How can a binder grip a surface where greasy and charged groups lie side by side? This site on a nuclear transport factor 2 family protein from Bacteroidota mixes aromatic rings with acids and arginines, across a helix and nearby loops. Covering the rings can pay, but stripping water from the charges has a cost.

Target sequence: MRTLFLIGIITVFTFSCKNNDQKTEALDTEQIENELKASIESRFFAWQKNNYETYVAGYHVDWKRWGMREDVLNTYSDMRGFWDYMKANEESQEMEINLIDYDLMGDGNVALVHYTATETFKWIGPDNQRGWKTGDIYKGILRWSDVMVKEDGKWLCIGGHRDLSQPAAKLIKLN

Starting nanobody (VHH): EVQLVESGGGVVQPGGSLRLSCVASRINLGMRAMAWYRQTPGNQRDWLATIDPFGDTNYADSVKGRFTVSRDNAKNTVYLQMNSLRPEDTALYYCRDYSGEYWGQGTLVTVSS

The two are predicted to dock like this:
């Protein structure tokens, strides 16, 4: 079984909170949805545009996430090493985010968000054991589930999980 | 502070084997590319092997087939298994993270009869 990680980390239940709209001050679900999407897009487009500072600014400093194939719980401070490796070896091309669903908790300050991220990238590193060849372009669709928290007016990813979309469960070579 | 500590060096006869270890503290190796280098007196450090965050490995031609890099994330450790050792493998061996910011102190391997 081959599982590929396109975006290291890096990094949506019912709409029951939408059905319980009581006061504008308490919950403005349309605004919150837009804020969640904007925060997610900011992180992923920062990855695409090679902007480390904007990228890590979308994550809570207490961020943790399991590696997909490793018994290691990665933390915020681990992001720099992965960033440096990937950005020396790839050139991101297209990036598309599709928000699928979300649930609000903690009086609207915590969200479980489900979304897909579709990326194309050119591999510019050496040929590797994953089958990636220098100069080839790959497309991946990853399914993400993030826990996001709102602090000081900003939505930050504090953890979650992701995998490759089924049934392919692999990158697609475009060239 | 981040530390990389190599161990497992020693004296071995030609044709012998050694396993070097590189233990990291204050960073998780699971998201890092790690590399092994060696250095003889008066020369630059030579790259030998890399293991990337996905577990893929690459080797310099001089060691391919004889050396194997691996990782045990539960122990936060990278290994270099060295087989069929030759006198020209005598050197100070270092591990390094990909970014180049962190080097270990080195562990000495001497291949002689």
């Amino acid at each position: 079984m081959r599982t590929l990680f396109l975006i290291g980390i890096i990094t949506v239940f019912t709409f029951s909170c939408k059905n319980n709209d009581q006061k504008t001050e308490a919950l403005d679900t349309e605004q919150i949805e837009n804020e969640l999407k904007a925060s997610i897009e900011s992180r992923f487009f920062a990855w695409q545009k090679n902007n480390y500072e904007t990228y890590v600014a979308g994550y809570h400093v207490d961020w943790k996430r399991w590696g997909m194939r490793e018994d290691v719980l990665n933390t915020y401070s681990d992001m720099r090493g992965f960033w440096d490796y990937m950005k020396a070896n790839e050139e991101s091309q297209e990036m598309e985010i599709n928000l699928i669903d979300y649930d609000l908790m903690g009086d609207g300050n915590v969200a479980l968000v489900h979304y897909t991220a579709t990326e194309t990238f050119k591999w510019i590193g050496p040929d590797n054991q994953r089958g990636w060849k220098t100069g080839d372009i790959y497309k991946g669709i990853l399914r993400w589930s993030d826990v996001m928290v709102k602090e000081d007016g900003k939505w930050l990813c504090i953890g979650g999980h992701r995998d490759l979309s089924q049934p392919a469960a692999k990158l697609i070579k475009l060239n | 502070e981040v530390q990389l500590v190599e161990s497992g060096g020693g004296v071995v006869q030609p044709g012998g084997s050694l396993r070097l270890s590189c233990v990291a503290s204050r960073i998780n190796l699971g998201m890092r590319a790690m590399a092994w280098y060696r250095q003889t007196p008066g020369n630059q450090r030579d790259w030998l092997a890399t293991i990337d965050p996905f577990g893929d490995t690459n080797y310099a031609d001089s060691v391919k087939g004889r050396f194997t890099v691996s990782r045990d994330n539960a122990k936060n450790t990278v290994y270099l298994q060295m087989n069929s050792l030759r006198p020209e493998d005598t050197a100070l061996y270092y591990c390094r993270d990909y970014s180049g910011e962190y080097w270990g102190q080195g562990t000495l391997v001497t291949v002689s009869s």

All structures and outcomes here are computed, and none has been checked at the bench. Numbering runs sequentially along each chain, without an antibody scheme. Each round edits the parent sequence, meaning the best binder so far.

## Round 1: D52S, P53R, F54H

In the binder's CDR2, Asp52 bonds to target Tyr85 and Arg130, while Pro53 and Phe54 lie against target Phe82. Do these three edits enhance binding?

Prediction: No, it is greatly diminished. No reliable pose emerges, and no single edit can be blamed.

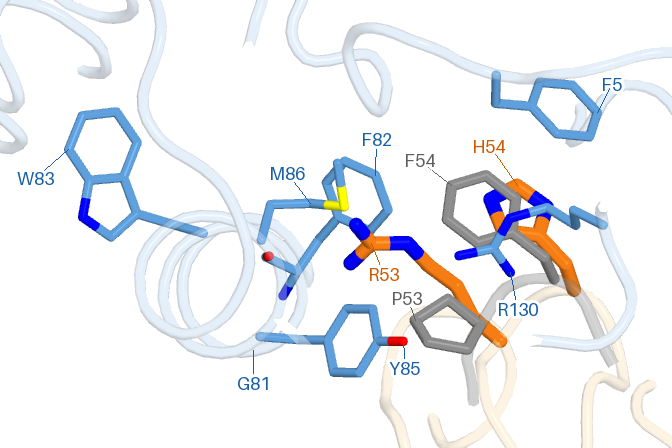
F54H and P53R laid onto the parent's pose near target Phe82, Tyr85 and Arg130, with old side chains gray, new ones orange and target residues blue. In every panel, a dashed line is a polar contact in that particular model; the text follows the consensus of the predictions, so the two can differ.

## Round 2: M31G, P53F, G100R

Binder Met31 touches target Asn74, Asp78 and Phe82, Pro53 meets target Phe82 and Tyr85, and Gly100 has no lasting partner. Does this variant bind less or more avidly than the parent sequence?

Prediction: Less avidly. Its placement is uncertain, perhaps because glycine removes packing or phenylalanine crowds the target's rings.

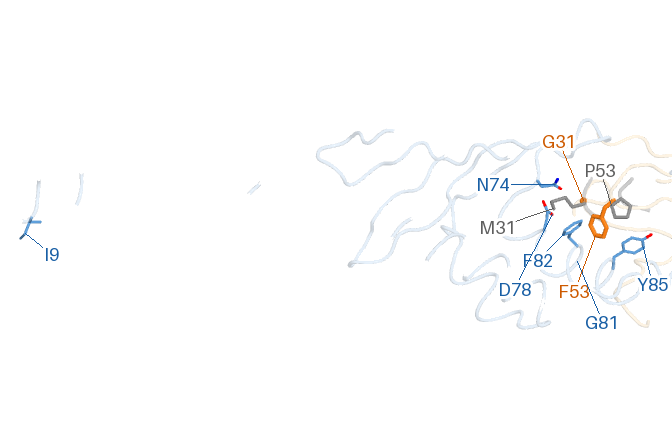
P53F and M31G near target Asn74, Asp78, Phe82 and Tyr85.

## Round 3: Y98T

Tyr98, in the binder's CDR3, rests against target Asp84, Tyr85 and Ala88. After Y98T, does binding go down?

Prediction: No, it goes up, and Y98T is carried forward. Thr98 makes no persistent target contact, so contacts alone do not explain the gain.

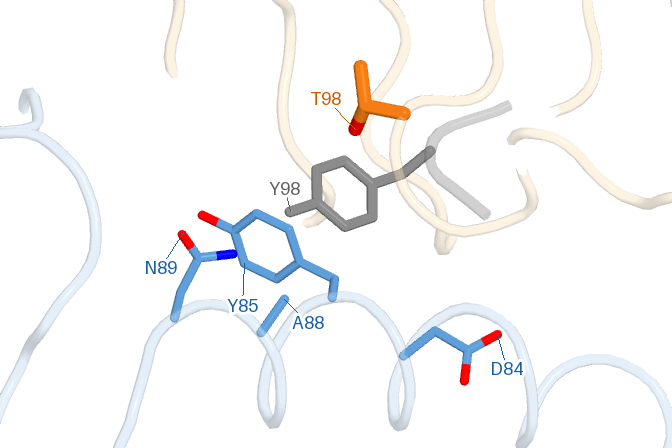
Y98T beside target Asp84, Tyr85 and Ala88.

## Round 4: M31F

Met31, in the binder's CDR1, touches target Asn74, Asp78 and Phe82, sharing a backbone hydrogen bond with the last. Suppose M31F is present. Does the nanobody become a poorer binder?

Prediction: Yes, a poorer one. Phe31 keeps the same contacts, which leaves the loss unexplained.

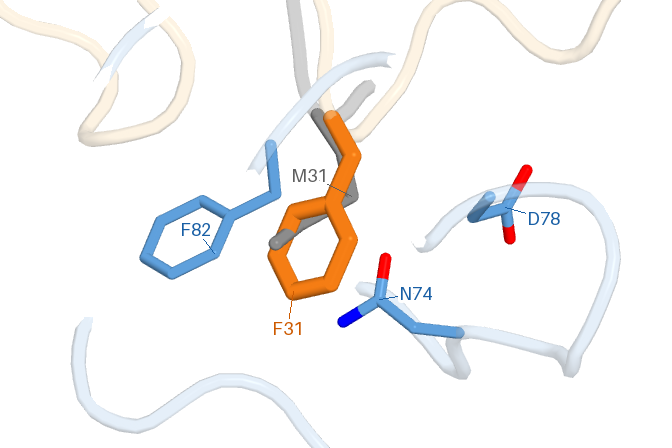
M31F beside target Asn74, Asp78 and Phe82.

## Round 5: E101R

Binder Glu101, in CDR3, has no stable contact with the target. Is E101R likely to harm binding?

Prediction: Yes, likely harmful. The variant has no dependable pose to show why reversing this charge hurts.

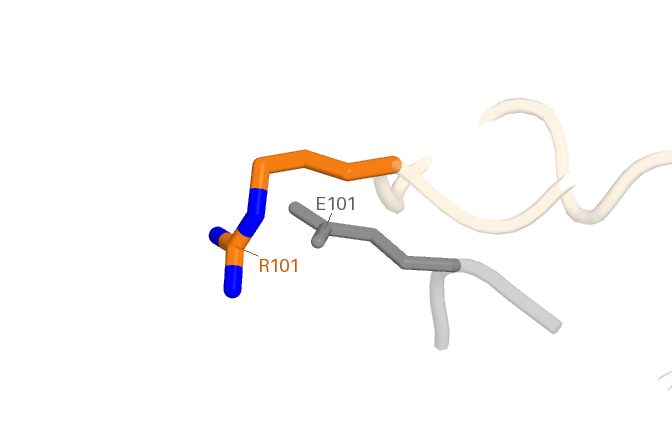
E101R, with no target residue close enough to draw.

## Round 6: P53V

Binder Pro53 nestles against Phe82 and Tyr85 on the target helix. Does P53V enhance binding?

Prediction: No, it is sharply diminished, with no clear docking position. Valine is also small and nonpolar, so proline's ring shape or backbone restraint probably matters.

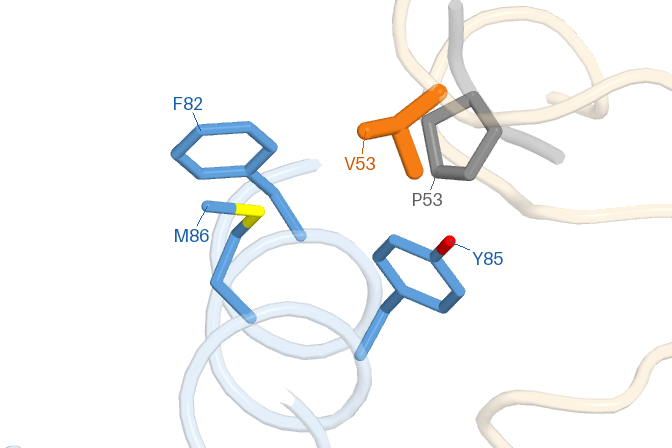
P53V beside target Phe82, Tyr85 and Met86.

## Round 7: M31F, R32W, E101R

Binder Met31 touches target Asn74, Asp78 and Phe82, Arg32 meets only target Gly81, and Glu101 lacks a steady partner. With all three edits, does the nanobody bind less or more avidly?

Prediction: Far more avidly, and all three are kept. Phe31 now spreads over target Glu70, Val72, Leu73, Asn74 and Asp78. Trp32 hydrogen-bonds to target Asp78 and covers Arg80 and Gly81. Arg101 forms a salt bridge with target Asp84, despite lying against the like-charged Arg80.

Since M31F and E101R each lose alone, Trp32 may supply an anchor that lets them fit, its broad ring occupying the open space over a glycine. R32W is not tried alone, however, so the credit belongs to the combination.

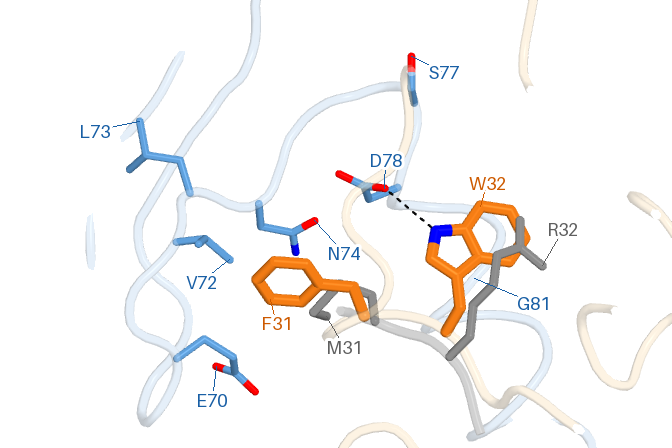
M31F and R32W near target Glu70, Val72, Asp78 and Gly81.

## Round 8: F31G, W32F

Binder Phe31 lies along the target loop around Val72, and Trp32 hydrogen-bonds to target Asp78. After these edits, does binding go down?

Prediction: Yes, steeply, and the pose becomes doubtful. Glycine has no ring to pack and phenylalanine lacks tryptophan's NH donor, so either loss could contribute.

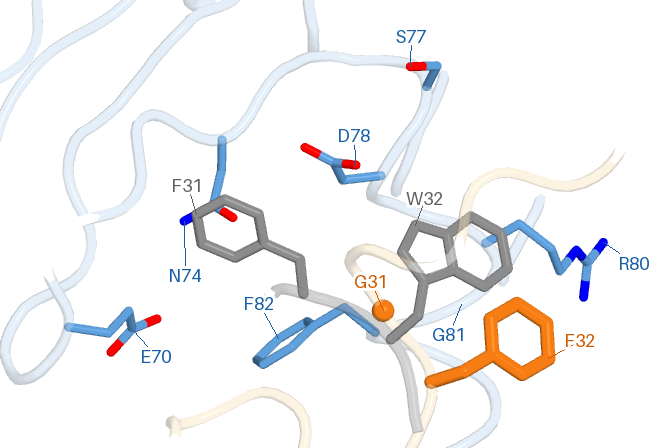
F31G and W32F near target Asn74, Asp78, Arg80 and Gly81.

## Round 9: N28G, D52E

Binder Asn28 hydrogen-bonds to target Leu73 and Asp78, while Asp52 engages target Tyr85 and Arg130. Suppose both edits are present. Is this a poorer binder?

Prediction: Yes, a much poorer one, without a credible pose. Removing an amide and lengthening an acid may each disrupt closely spaced polar bonds.

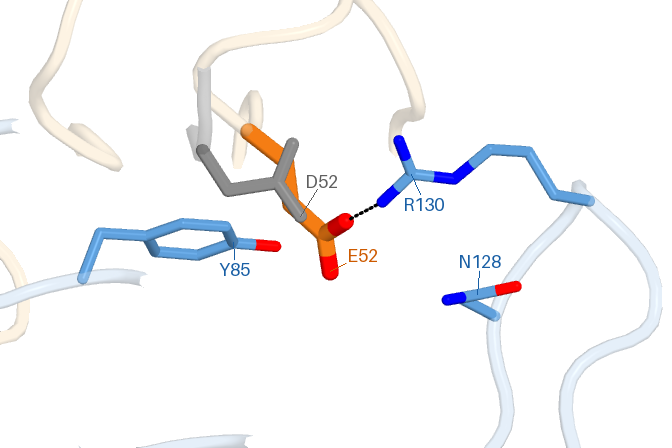
D52E beside target Tyr85, Asn128 and Arg130.

## Round 10: F31G, W32F, P53F

Binder Phe31 and Trp32 both touch target Asp78, and Pro53 meets target Phe82 and Tyr85. Are these edits likely to harm binding?

Prediction: Yes, likely very harmful. No convincing complex forms, in keeping with round 8, and adding P53F offers no rescue.

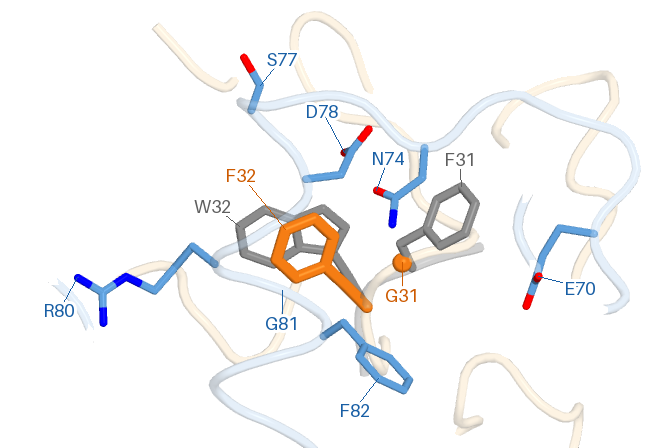
F31G and W32F laid onto the parent's pose near target Asp78, Arg80 and Phe82.

## Round 11: P53F

Binder Pro53 still sits against target Phe82 and Tyr85. Does P53F alone enhance binding?

Prediction: No, it is greatly diminished, and the pose is unresolved. As with valine, a nonpolar replacement apparently cannot reproduce proline's fit or its hold on the loop.

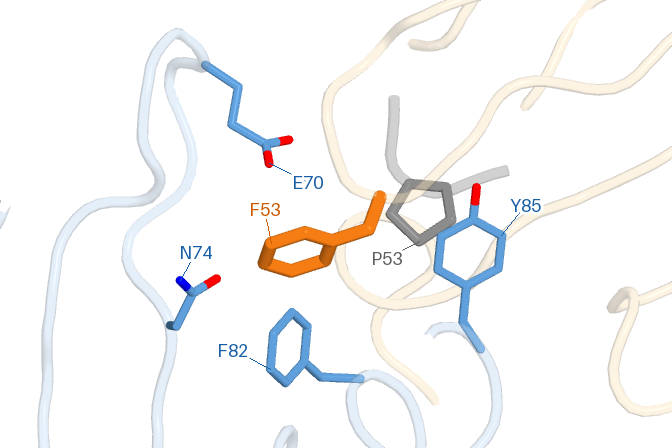
P53F near target Glu70, Asn74, Phe82 and Tyr85.

## Round 12: N28F, R101N

Binder Asn28 bonds to target Leu73 and Asp78, and Arg101 pairs with target Asp84. Does this variant bind less or more avidly than the parent sequence?

Prediction: Far less avidly. Phe28 reaches target Glu70 and Val72, but of its hydrogen bonds only the backbone one to Asp78 survives. Asn101 replaces the salt bridge with a hydrogen bond. Elsewhere, binder Asp52 loses its salt bridge and Pro53 leaves target Phe82. The lost amide bonds at position 28 are a plausible cause, though not an isolated one.

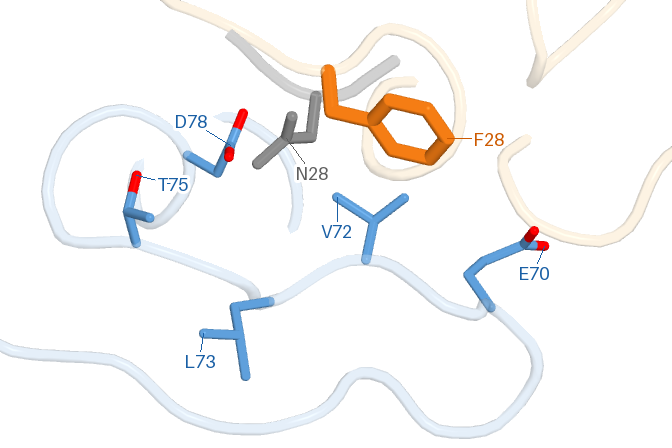
N28F beside target Glu70, Val72, Leu73 and Asp78.

## Round 13: F31W, R101Y

Binder Phe31 covers the target loop around Val72, while Arg101 pairs with target Asp84 close to Arg80. After these edits, does binding go down?

Prediction: No, it rises, and both join the parent sequence. Trp31 adds packing against target Gly67 and Phe82, plus hydrogen bonds to the backbone of Val72 and Leu73. Tyr101 gives up the salt bridge but hydrogen-bonds to target Arg80. Fuller packing, relief of charge repulsion or both may explain the gain.

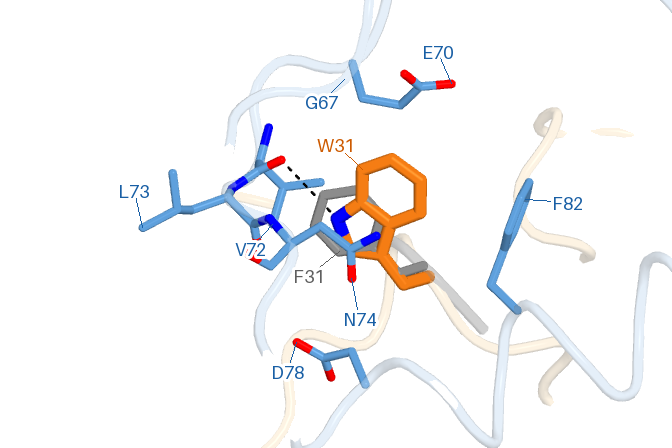
F31W among target Gly67, Val72, Leu73 and Phe82.

## Round 14: F54D, S99K

Binder Phe54 sits among target Phe82, Tyr85, Trp123 and Trp132, and Ser99 hydrogen-bonds to target Asp84. Suppose both edits are made. Does the nanobody become a poorer binder?

Prediction: Yes, a far poorer one, with no trustworthy pose. Burying an acid among aromatic rings is probably costly, although S99K may share the blame.

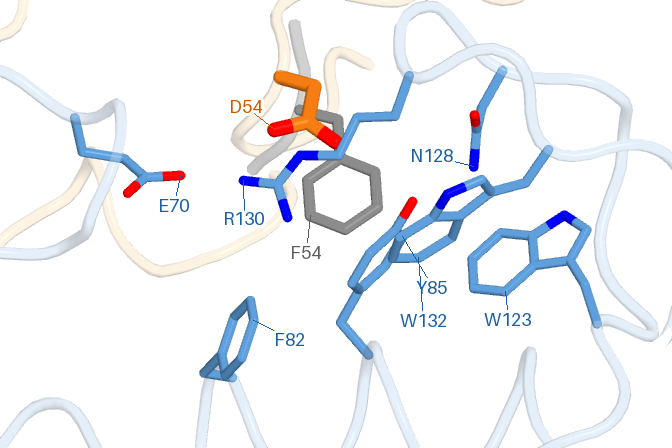
F54D laid onto the parent's pose among target Phe82, Tyr85, Trp123 and Trp132.

## Round 15: W31Y, D56Y, Y101D

Binder Trp31 bonds to target Val72 and Leu73, Asp56 to target Gln129, and Tyr101 to target Arg80. Are these edits likely to harm binding?

Prediction: Yes, likely severely harmful. The binder cannot be placed reliably, perhaps because three hydrogen-bonding positions change at once.

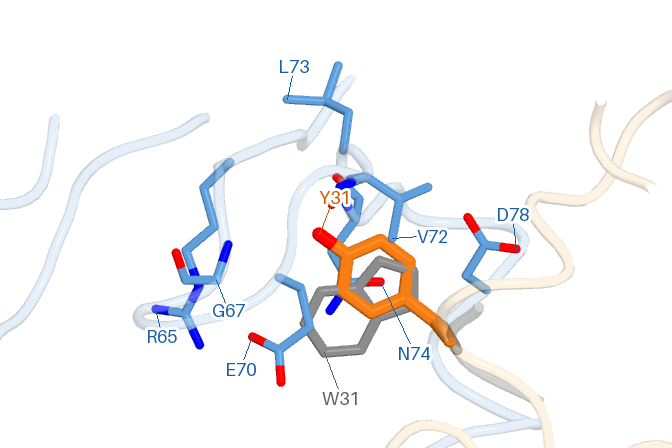
W31Y laid onto the parent's pose near target Gly67, Val72, Leu73 and Asp78.

## Round 16: G30H, F54Y, Y101K

Binder Gly30 grazes target Val72, Phe54 occupies the target's aromatic cluster, and Tyr101 leans on target Arg80. Do these edits enhance binding?

Prediction: No, it is much diminished, with no settled pose. Added bulk at position 30 or 54 could crowd the interface, and lysine could repel target Arg80.

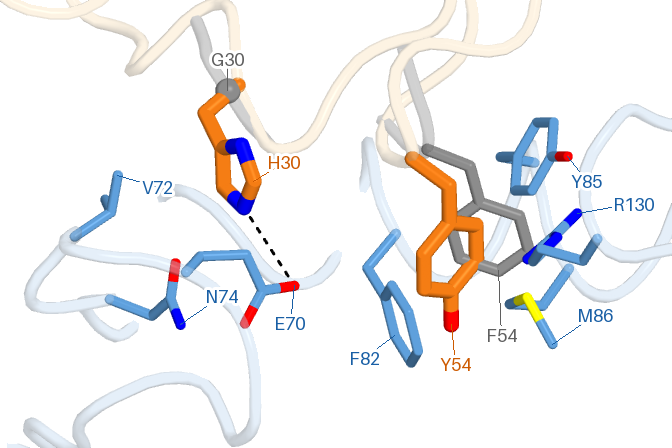
F54Y and G30H near target Val72, Phe82, Tyr85 and Arg130.

## Round 17: I27S, N28Q, G55T

Binder Ile27 touches target Ser77, Asn28 bonds to target Leu73 and Asp78, and Gly55's backbone bonds to target Gln129. Does this variant bind less or more avidly?

Prediction: Far less avidly, and its orientation is unclear. Lost packing, an overlong amide or a strained CDR2 turn could each contribute.

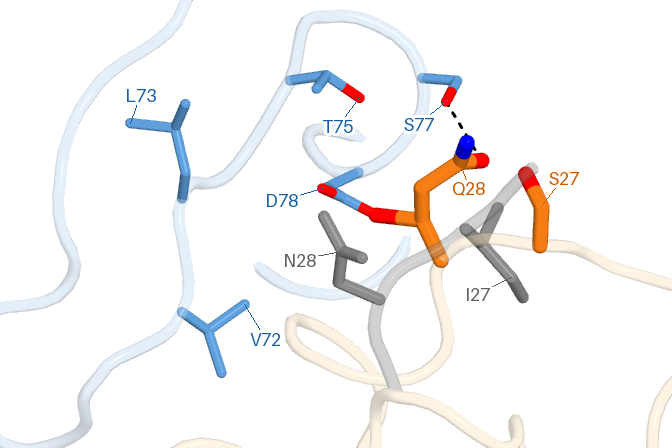
N28Q and I27S near target Leu73, Ser77 and Asp78.

## What this target wants

The best design carries M31W, R32W, Y98T and E101Y. It is predicted to bind far better than the start, with a confidently modelled interface.

Final sequence: EVQLVESGGGVVQPGGSLRLSCVASRINLGWWAMAWYRQTPGNQRDWLATIDPFGDTNYADSVKGRFTVSRDNAKNTVYLQMNSLRPEDTALYYCRDTSGYYWGQGTLVTVSS

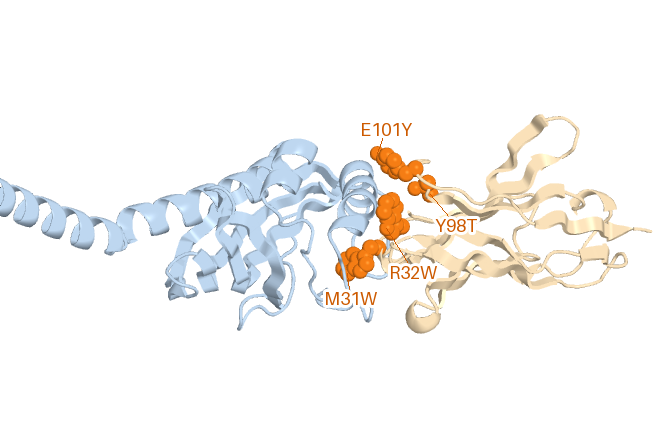
The final complex, with the target pale blue, the binder pale orange and side chains that differ from the start as orange spheres.

In CDR1, the predictions favor large rings that also donate hydrogen bonds: Trp31 against the target loop at Val72 and Leu73, and Trp32 over target Asp78 to Gly81, supported by the short amide of binder Asn28. In CDR2, they favor Pro53 and Phe54 against the target's aromatic cluster, with Asp52 bonding to target Tyr85, and Gly55 and Asp56 to target Gln129. In CDR3, they favor threonine over tyrosine at 98, Ser99 beside target Asp84, and a neutral Tyr101 against target Arg80.

The predictions argue most directly against replacing binder Pro53. Combined edits also caution against glycine at 31, phenylalanine at 32, an acid at 54 and replacing Asn28. Edits that lose alone can still belong to a favored combination, so the positions facing this helix are best judged together.